Minibinder design against lobster zeste

The target was regulatory protein zeste from Homarus americanus, possibly a single domain of it.

Target sequence: MEGPPAKMRRPNFSEAEVYAIVTEVAKRKEMILGKLDSSRCTLQLKNHAWGEVLNAVNAVGRVTRNVTEIQRFSADLRVSVKKKAAQDKKYAGGTGKS

Starting binder: QSALELWEKLKKKAKKIMAKMKKIMKKNGPYNVNVDDIDADNFDDDDVDDDDLDILIDDDDDDEIKKTLKKVYRKIIKYIGVKLWRYAFYQ

In silico complex, binder last:
């Protein structure tokens, strides 16, 4: 149980950290983004996958990150990707032929 | 195209955006920049040169310019992160 740091500022994610987050999550997308079930994607496997992402981020970062802030940033990216994809479909005539 | 090749191109674009925003802030002041309205898809980078890419956030810059550039940086990093995410997950 760790107390908060004396300074509450958290620096922006660097380019290197963002690259690590996206690529390492993508490598483990079935465990991180998959639906939880007892045979394929358990909470233990998901937490382990996030631990590996955290290790990769901290290997390239100047500050030590916690898994919660990485998860939050990743979720924000995913939301933004879905929003942009919906906008692109609307303006590209959404009824496009497959 | 690999994820690394894409990322290097995105980083160059991010540096160009940052350099142009810094130039605008030095000319017109940081309060004339709306960070929420930055749209890299509509960004005009034709007038950015290599010298601007070397100086993104300078300790000698005005404090308000540095503060605003950090906000721009956060937005731009998220923008290129979104592009990389689409490549990595939807390819």
């Amino acid at each position: 149980m760790e107390g908060p740091p004396a300074k509450m500022r958290r620096p922006n994610f660097s380019e290197a950290e963002v690259y690590a987050i996206v690529t390492e999550v993508a490598k483990r997308k079935e465990m991180i983004l998959g639906k939880l079930d007892s045979s394929r994607c358990t909470l233990q496997l998901k937490n382990h996958a996030w631990g590996e992402v955290l290790n990769a981020v901290n290997a390239v970062g100047r500050v030590t990150r916690n898994v919660t802030e990485i998860q939050r940033f990743s979720a924000d990216l995913r939301v933004s990707v879905k929003k942009k994809a919906a906008q692109d479909k609307k303006y590209a005539g959404g009824t496009g032929k497959s | 195209q690999s994820a690394l090749e894409l990322w290097e191109k995105l980083k160059k674009k991010a540096k160009k955006i940052m350099a142009k925003m810094k130039k605008i802030m030095k000319k017109n002041g940081p309060y004339n920049v709306n960070v929420d309205d930055i749209d890299a898809d509509n960004f005009d980078d034709d007038d950015v040169d290599d010298d601007d890419l070397d100086i993104l956030i300078d300790d000698d810059d005005d404090d308000e310019i540095k503060k605003t550039l950090k906000k721009v940086y956060r937005k731009i990093i998220k923008y290129i992160g979104v592009k990389l995410w689409r490549y990595a997950f939807y390819q």

All structures and binding outcomes here were computational predictions, with no experiment behind them.

Step 1. G81L and L84M, made on the starting binder, underperformed it by a wide margin in silico. Binder G81 had sat just within reach of target V18, V22 and L77, and L84 had rested against target Y19 and V22, both from the binder's second helix. The edited design could not be placed reliably, leaving no new contacts to read. Leucine may have overfilled a space suited to glycine, though the edits were not tested apart. The starting binder remained the template, the best design so far.

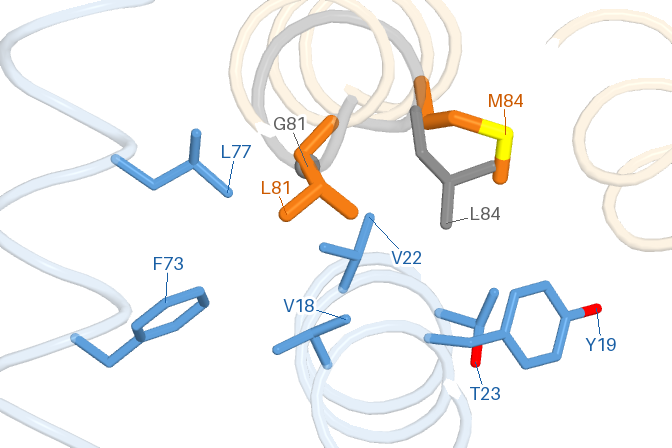
G81L and L84M near target V18, Y19, V22 and L77, with old side chains in gray, new ones in orange and target residues in blue. Each close-up shows one of several predicted models, with close polar atoms joined by dashes; only those that persist from model to model count as bonds in the text.

Step 2. D41E and R74Y performed on a par with the template in silico. In the binder's loop, glutamate preserved the salt bridge to target K84. Y74 still lay against target N12 but lacked the arginine's hydrogen bond. Binder Y73 also left N12, and binder K78 lost its hydrogen bond to target S80, so these interactions seemed dispensable here. Neither edit was kept.

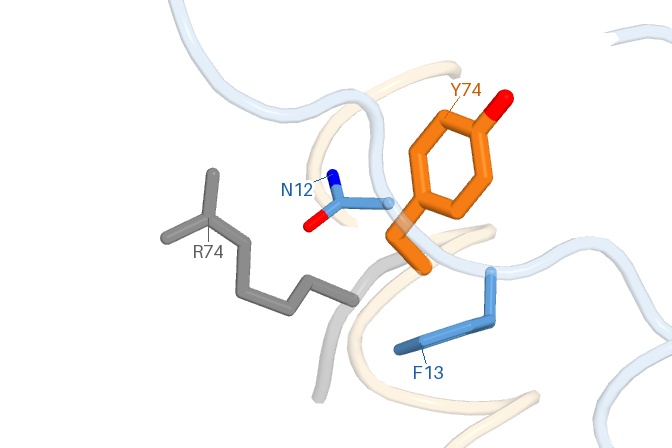
R74Y beside target N12 and F13.

Step 3. F89L with Y90F made no clear difference in silico. Near the end of the second helix, binder F89 had covered target V25, A26, K29 and L33, whereas the smaller leucine reached only A26 and K29. F90 settled against target V81, which the tyrosine had only grazed. That gain may have offset the loss, and the template stood.

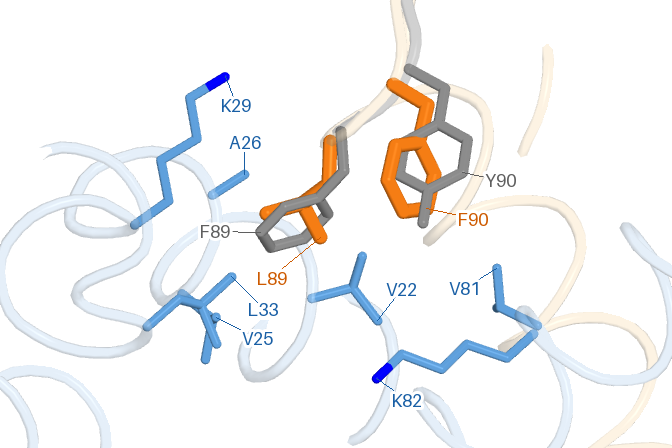
F89L and Y90F with target V25, A26, K29, L33 and V81.

Step 4. The pair L84I and W85Y heavily underperformed in silico. Binder I84 held target V22 but lost Y19. W85 had spanned target V22, V25, L77, R78 and V81, and tyrosine gave up V25 and L77. Elsewhere, binder L4 reached target Y19, and binder Y73 traded target N12 for a hydrogen bond to E15. Thinner hydrophobic coverage at neighboring positions was a plausible cause, and both edits were dropped.

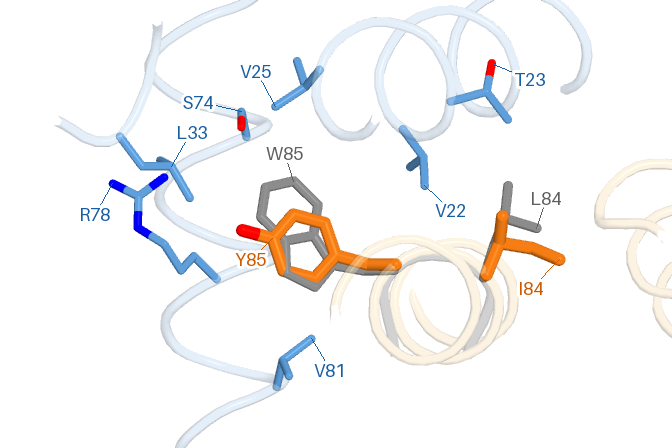
L84I and W85Y near target V22, V25, R78 and V81.

Step 5. With L4F and L84Y, the design matched the template in silico. In the first helix, F4 skimmed target Y19 much as leucine had. Binder Y84 retained target Y19 and V22 and added a hydrogen bond to T23. The site evidently had room for a ring, but the extra bond brought no visible benefit, and the template was unchanged.

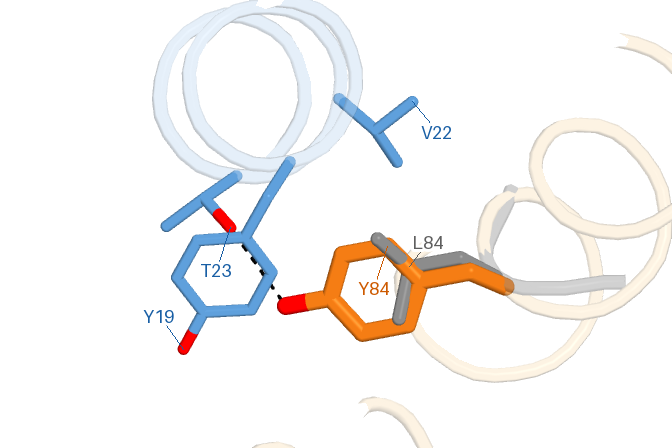
L84Y with target Y19, V22 and T23.

Step 6. D41H, R74T, L84A and Y90K together underperformed severely in silico. Binder H41 lost the salt bridge to target K84, and K90 made no lasting contact, while T74 kept the hydrogen bond to target N12. Binder K78 exchanged its bond to target S80 for contact with L77. A84 lost target Y19 and hardly reached V22. Stripping that hydrophobic patch was a likely contributor, although it was not isolated. The set was discarded.

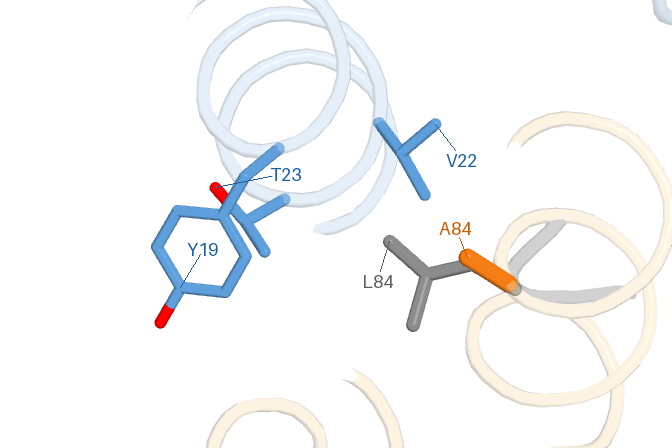
L84A facing target Y19, V22 and T23.

Step 7. L4F, W7M, K11T and L84F came out level with the template in silico. On the first helix, F4 remained marginal, M7 kept target E15 and Y19 but lost V18, and T11 stayed against E15. Binder F84 covered target Y19, V22 and T23, again suggesting that a ring was tolerated. Binder Y73 gained a hydrogen bond to target E15, and binder I77 reached target F13, without a net advantage. Nothing was carried forward.

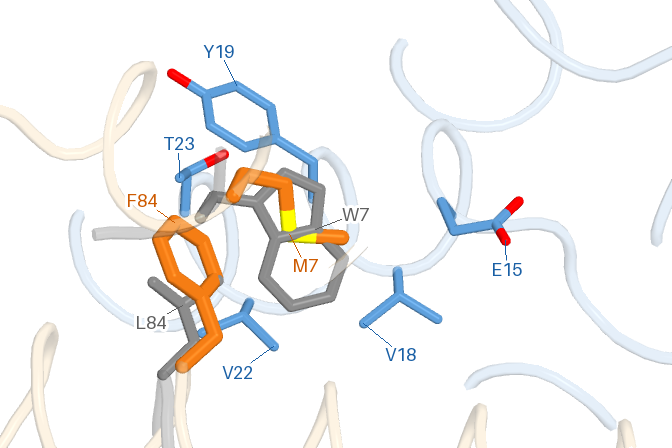
W7M and L84F with target E15, V18, Y19, V22 and T23.

Step 8. L4F, D41P, Y73Q and W85Y neither outperformed nor underperformed in silico. Binder P41 gave up the salt bridge to target K84, and Y85 retained only target R78 and V81. Meanwhile, F4 engaged target Y19 and Q73 hydrogen-bonded to target N12. Binder W7 and I77 shifted off target V18, toward A16 and toward F13 and S14 respectively. The gains may have compensated, and W85Y alone seemed insufficient to explain step 4. The template was retained.

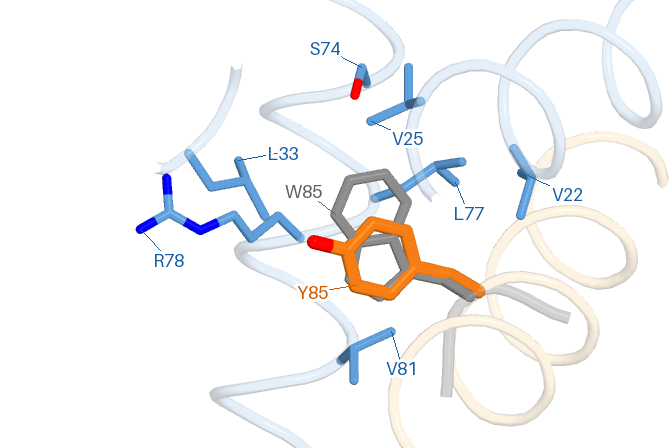
W85Y among target V22, V25, L77, R78 and V81.

Step 9. K70E and L84I underperformed in silico. Binder K70 had made a backbone hydrogen bond to target N12, which E70 only brushed. I84 kept target Y19 and V22, but binder W85 lost target V25, and binder W7 moved from target V18 to A16. Binder Y73 gained a hydrogen bond to target E15. Isoleucine branches close to the backbone and may have fitted this helical position poorly, though the lost N12 bond could also have mattered. Both edits were set aside.

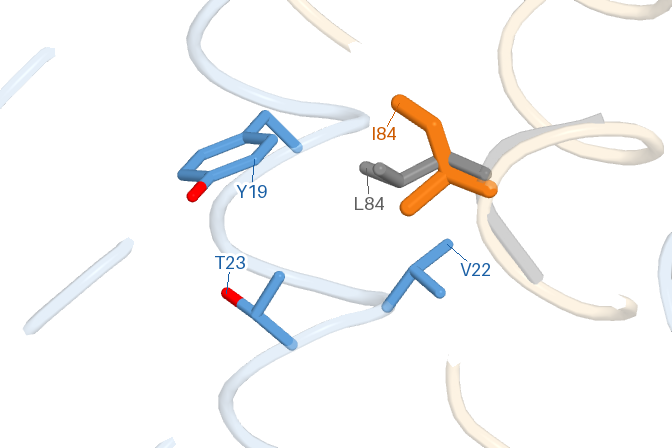
L84I against target Y19, V22 and T23.

Step 10. W7F combined with K70Y outperformed the template in silico. Binder F7 kept target E15 and Y19 while releasing V18, and Y70 preserved the backbone hydrogen bond to target N12. Binder Y73 now leaned on target E15 and hydrogen-bonded to it, and binder I77 exchanged target V18 for F13. Similar shifts had accompanied no gain in step 7, so the contacts did not readily explain the improvement. This design became the template.

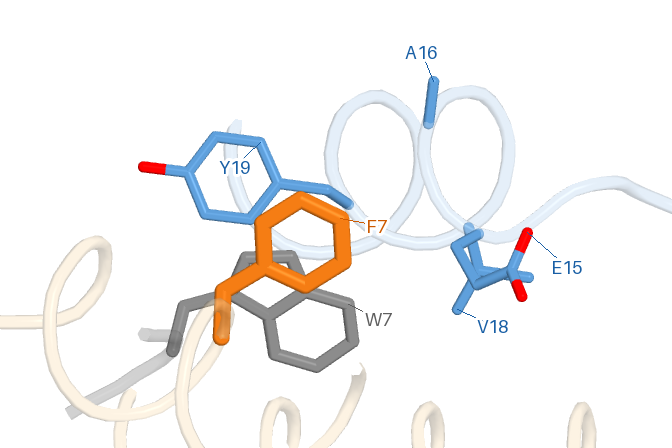
W7F with target E15, A16, V18 and Y19.

Step 11. A3M and I77M outperformed the template in silico. Near the start of the first helix, A3 had scarcely reached target Y19, whereas methionine extended to target V22 and T23. Binder M77 kept target S14 and E15, trading F13 and F73 for V18. The long, flexible side chains probably fitted this face of the target helix better, though their shares could not be separated. Both edits entered the template.

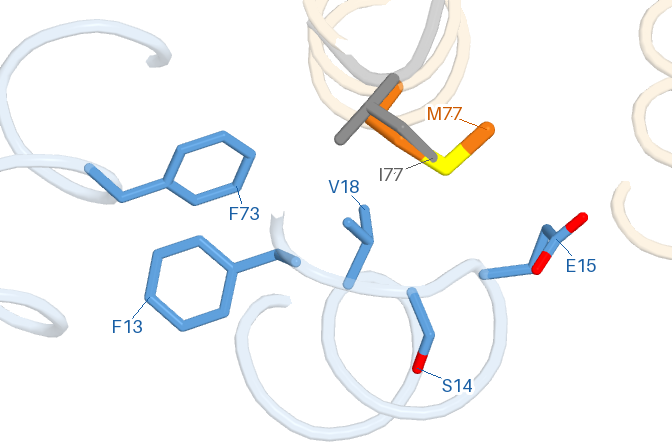
I77M among target F13, S14, E15, V18 and F73.

Step 12. In silico, I55A, R74Y, V82W and Y90L underperformed. Binder W82 broadened the valine's contact with target V81 to include S80 and K84, and binder M77 reached target F13. However, Y74 only skirted target N12, L90 left target V81, and A55 in the loop lost a faint contact with target E15. Binder K78 also lost its bond to target S80. R74Y had been tolerated in step 2, so accumulated losses seemed likelier than a single culprit. None was kept.

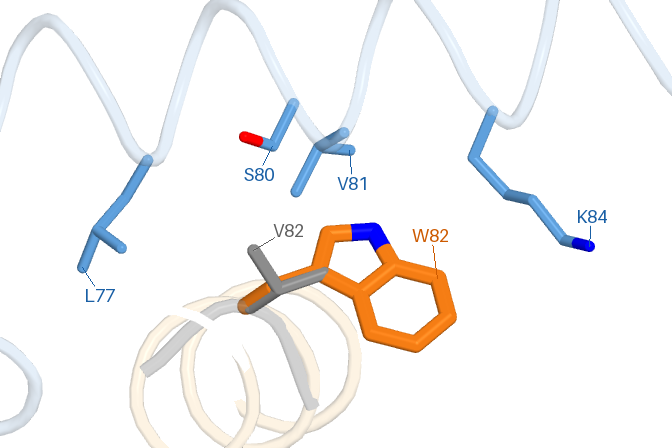
V82W beside target L77, S80, V81 and K84.

Step 13. The design carrying K78E and F89L underperformed in silico. In the template, binder K78 formed a salt bridge with target D76 and a hydrogen bond with S80. Glutamate lost both and may have been repelled by D76. L89 retained only glancing contact with target K29 and L33, while binder M3 and Y90 slipped off target V22 and V81 respectively. Since F89L had been tolerated in step 3, the charge reversal was the stronger suspect. The template stayed.

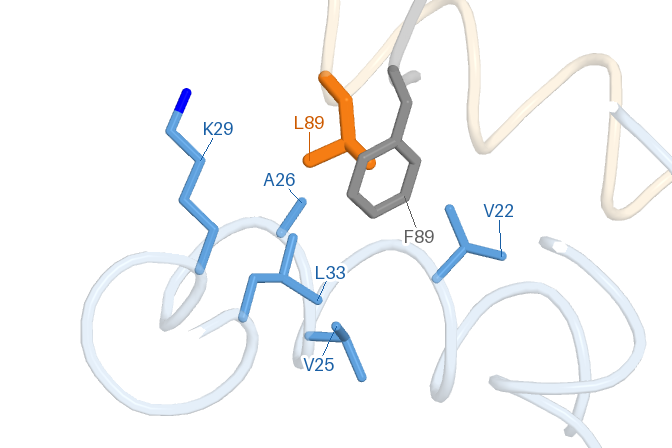
F89L near target V25, A26, K29 and L33.

Step 14. K11V, K67D, K78F and R86Y outperformed the template in silico. Binder V11 stayed against target E15. K67 had hovered near target K7, a like charge, whereas D67 formed a salt bridge with target R9. F78 replaced the lysine's polar bonds by lying across target D76, L77 and S80. Y86 extended from target V81 to K84 and A85 and hydrogen-bonded to D88. Binder Y70 added contact with target N12 and a hydrogen bond to the R10 backbone, and binder Y90 reached target A85. Better charge pairing and broader aromatic coverage plausibly both helped, and the whole set was adopted.

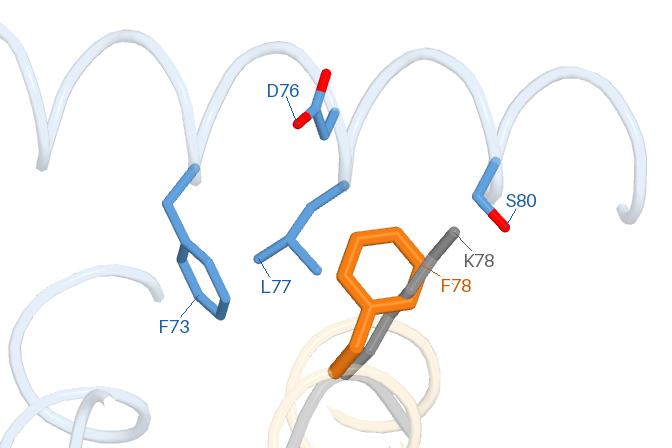
K78F with target F73, D76, L77 and S80.

Step 15. D67H and L84V underperformed in silico. Binder H67 lost the salt bridge to target R9, and Y70 lost its newly acquired contacts with target R10 and N12. V84 still met target Y19 and V22, but binder M3 came away from V22. Either the loosened hold on the target's N-terminal loop or valine, branched like the earlier isoleucine, could have been responsible. Neither edit was retained.

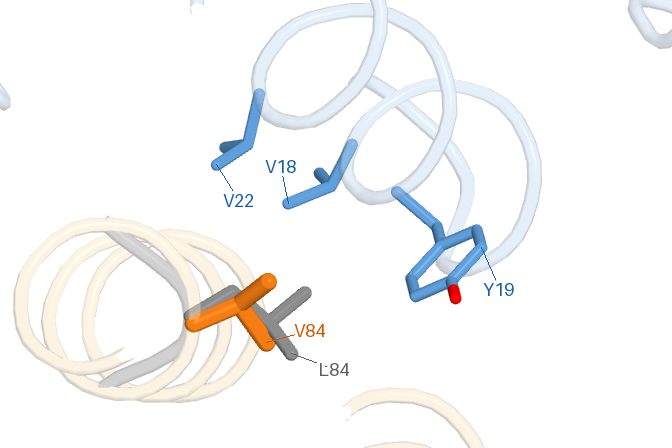
L84V with target V18, Y19 and V22.

Step 16. I55E, D67A, R74K and M77I also underperformed in silico. Binder E55 had no lasting contact, and K74 stayed beside target N12 without the hydrogen bond. I77 added target F13, and binder Y73 gained contact with target E15. A67 lost the R9 salt bridge, and Y70 again lost its added contacts with target R10 and N12, suggesting that D67 helped position that loop. The edits were discarded.

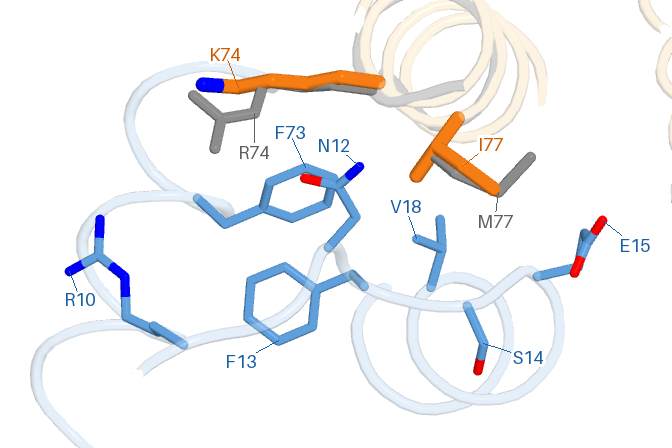
M77I and R74K near target R10, N12, F13, S14 and E15.

The best design was the template from step 14, carrying A3M, W7F, K11V, K67D, K70Y, I77M, K78F and R86Y. It far outperformed the starting binder in silico, with a confidently predicted interface.

Final binder: QSMLELFEKLVKKAKKIMAKMKKIMKKNGPYNVNVDDIDADNFDDDDVDDDDLDILIDDDDDDEIKDTLYKVYRKIMFYIGVKLWYYAFYQ

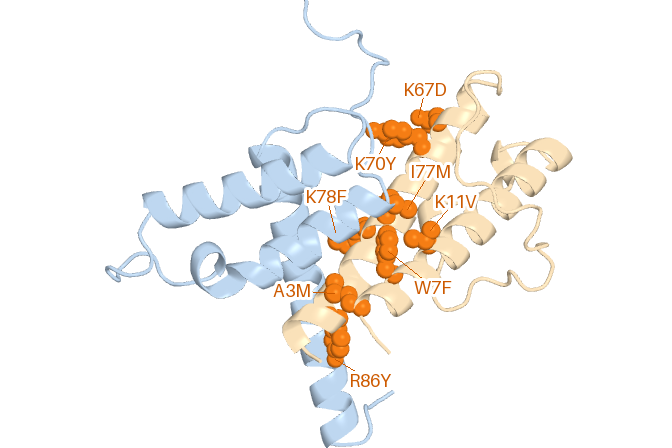
The final complex, with the target in pale blue, the binder in pale orange and side chains changed from the start as orange spheres.

The predictions favored a broad hydrophobic face on the binder's second helix. L84 covered target Y19 and V22, W85 spanned V22, V25, L77 and V81, and F89 reached V25, A26, K29 and L33. Position 84 tolerated phenylalanine or tyrosine, while smaller side chains at 85 and 89 gave mixed results. The best design added aromatic residues at binder 78 and 86, along the target helix from D76 to D88, and flexible methionines at binder 3 and 77. Binder F7 lay against target E15 and Y19.

Around the target's N-terminal loop, the predictions favored polar pairing: an acid at binder 67 for target R9, tyrosines at 70 and 73 for target R10 and E15, and a hydrogen-bond partner such as R74 for target N12. They argued against bulk at binder 81, small or beta-branched residues at 84, glutamate at 70 or 78, and removal of the acid at 67. Because every edit was tested alongside others, these preferences remained inferences.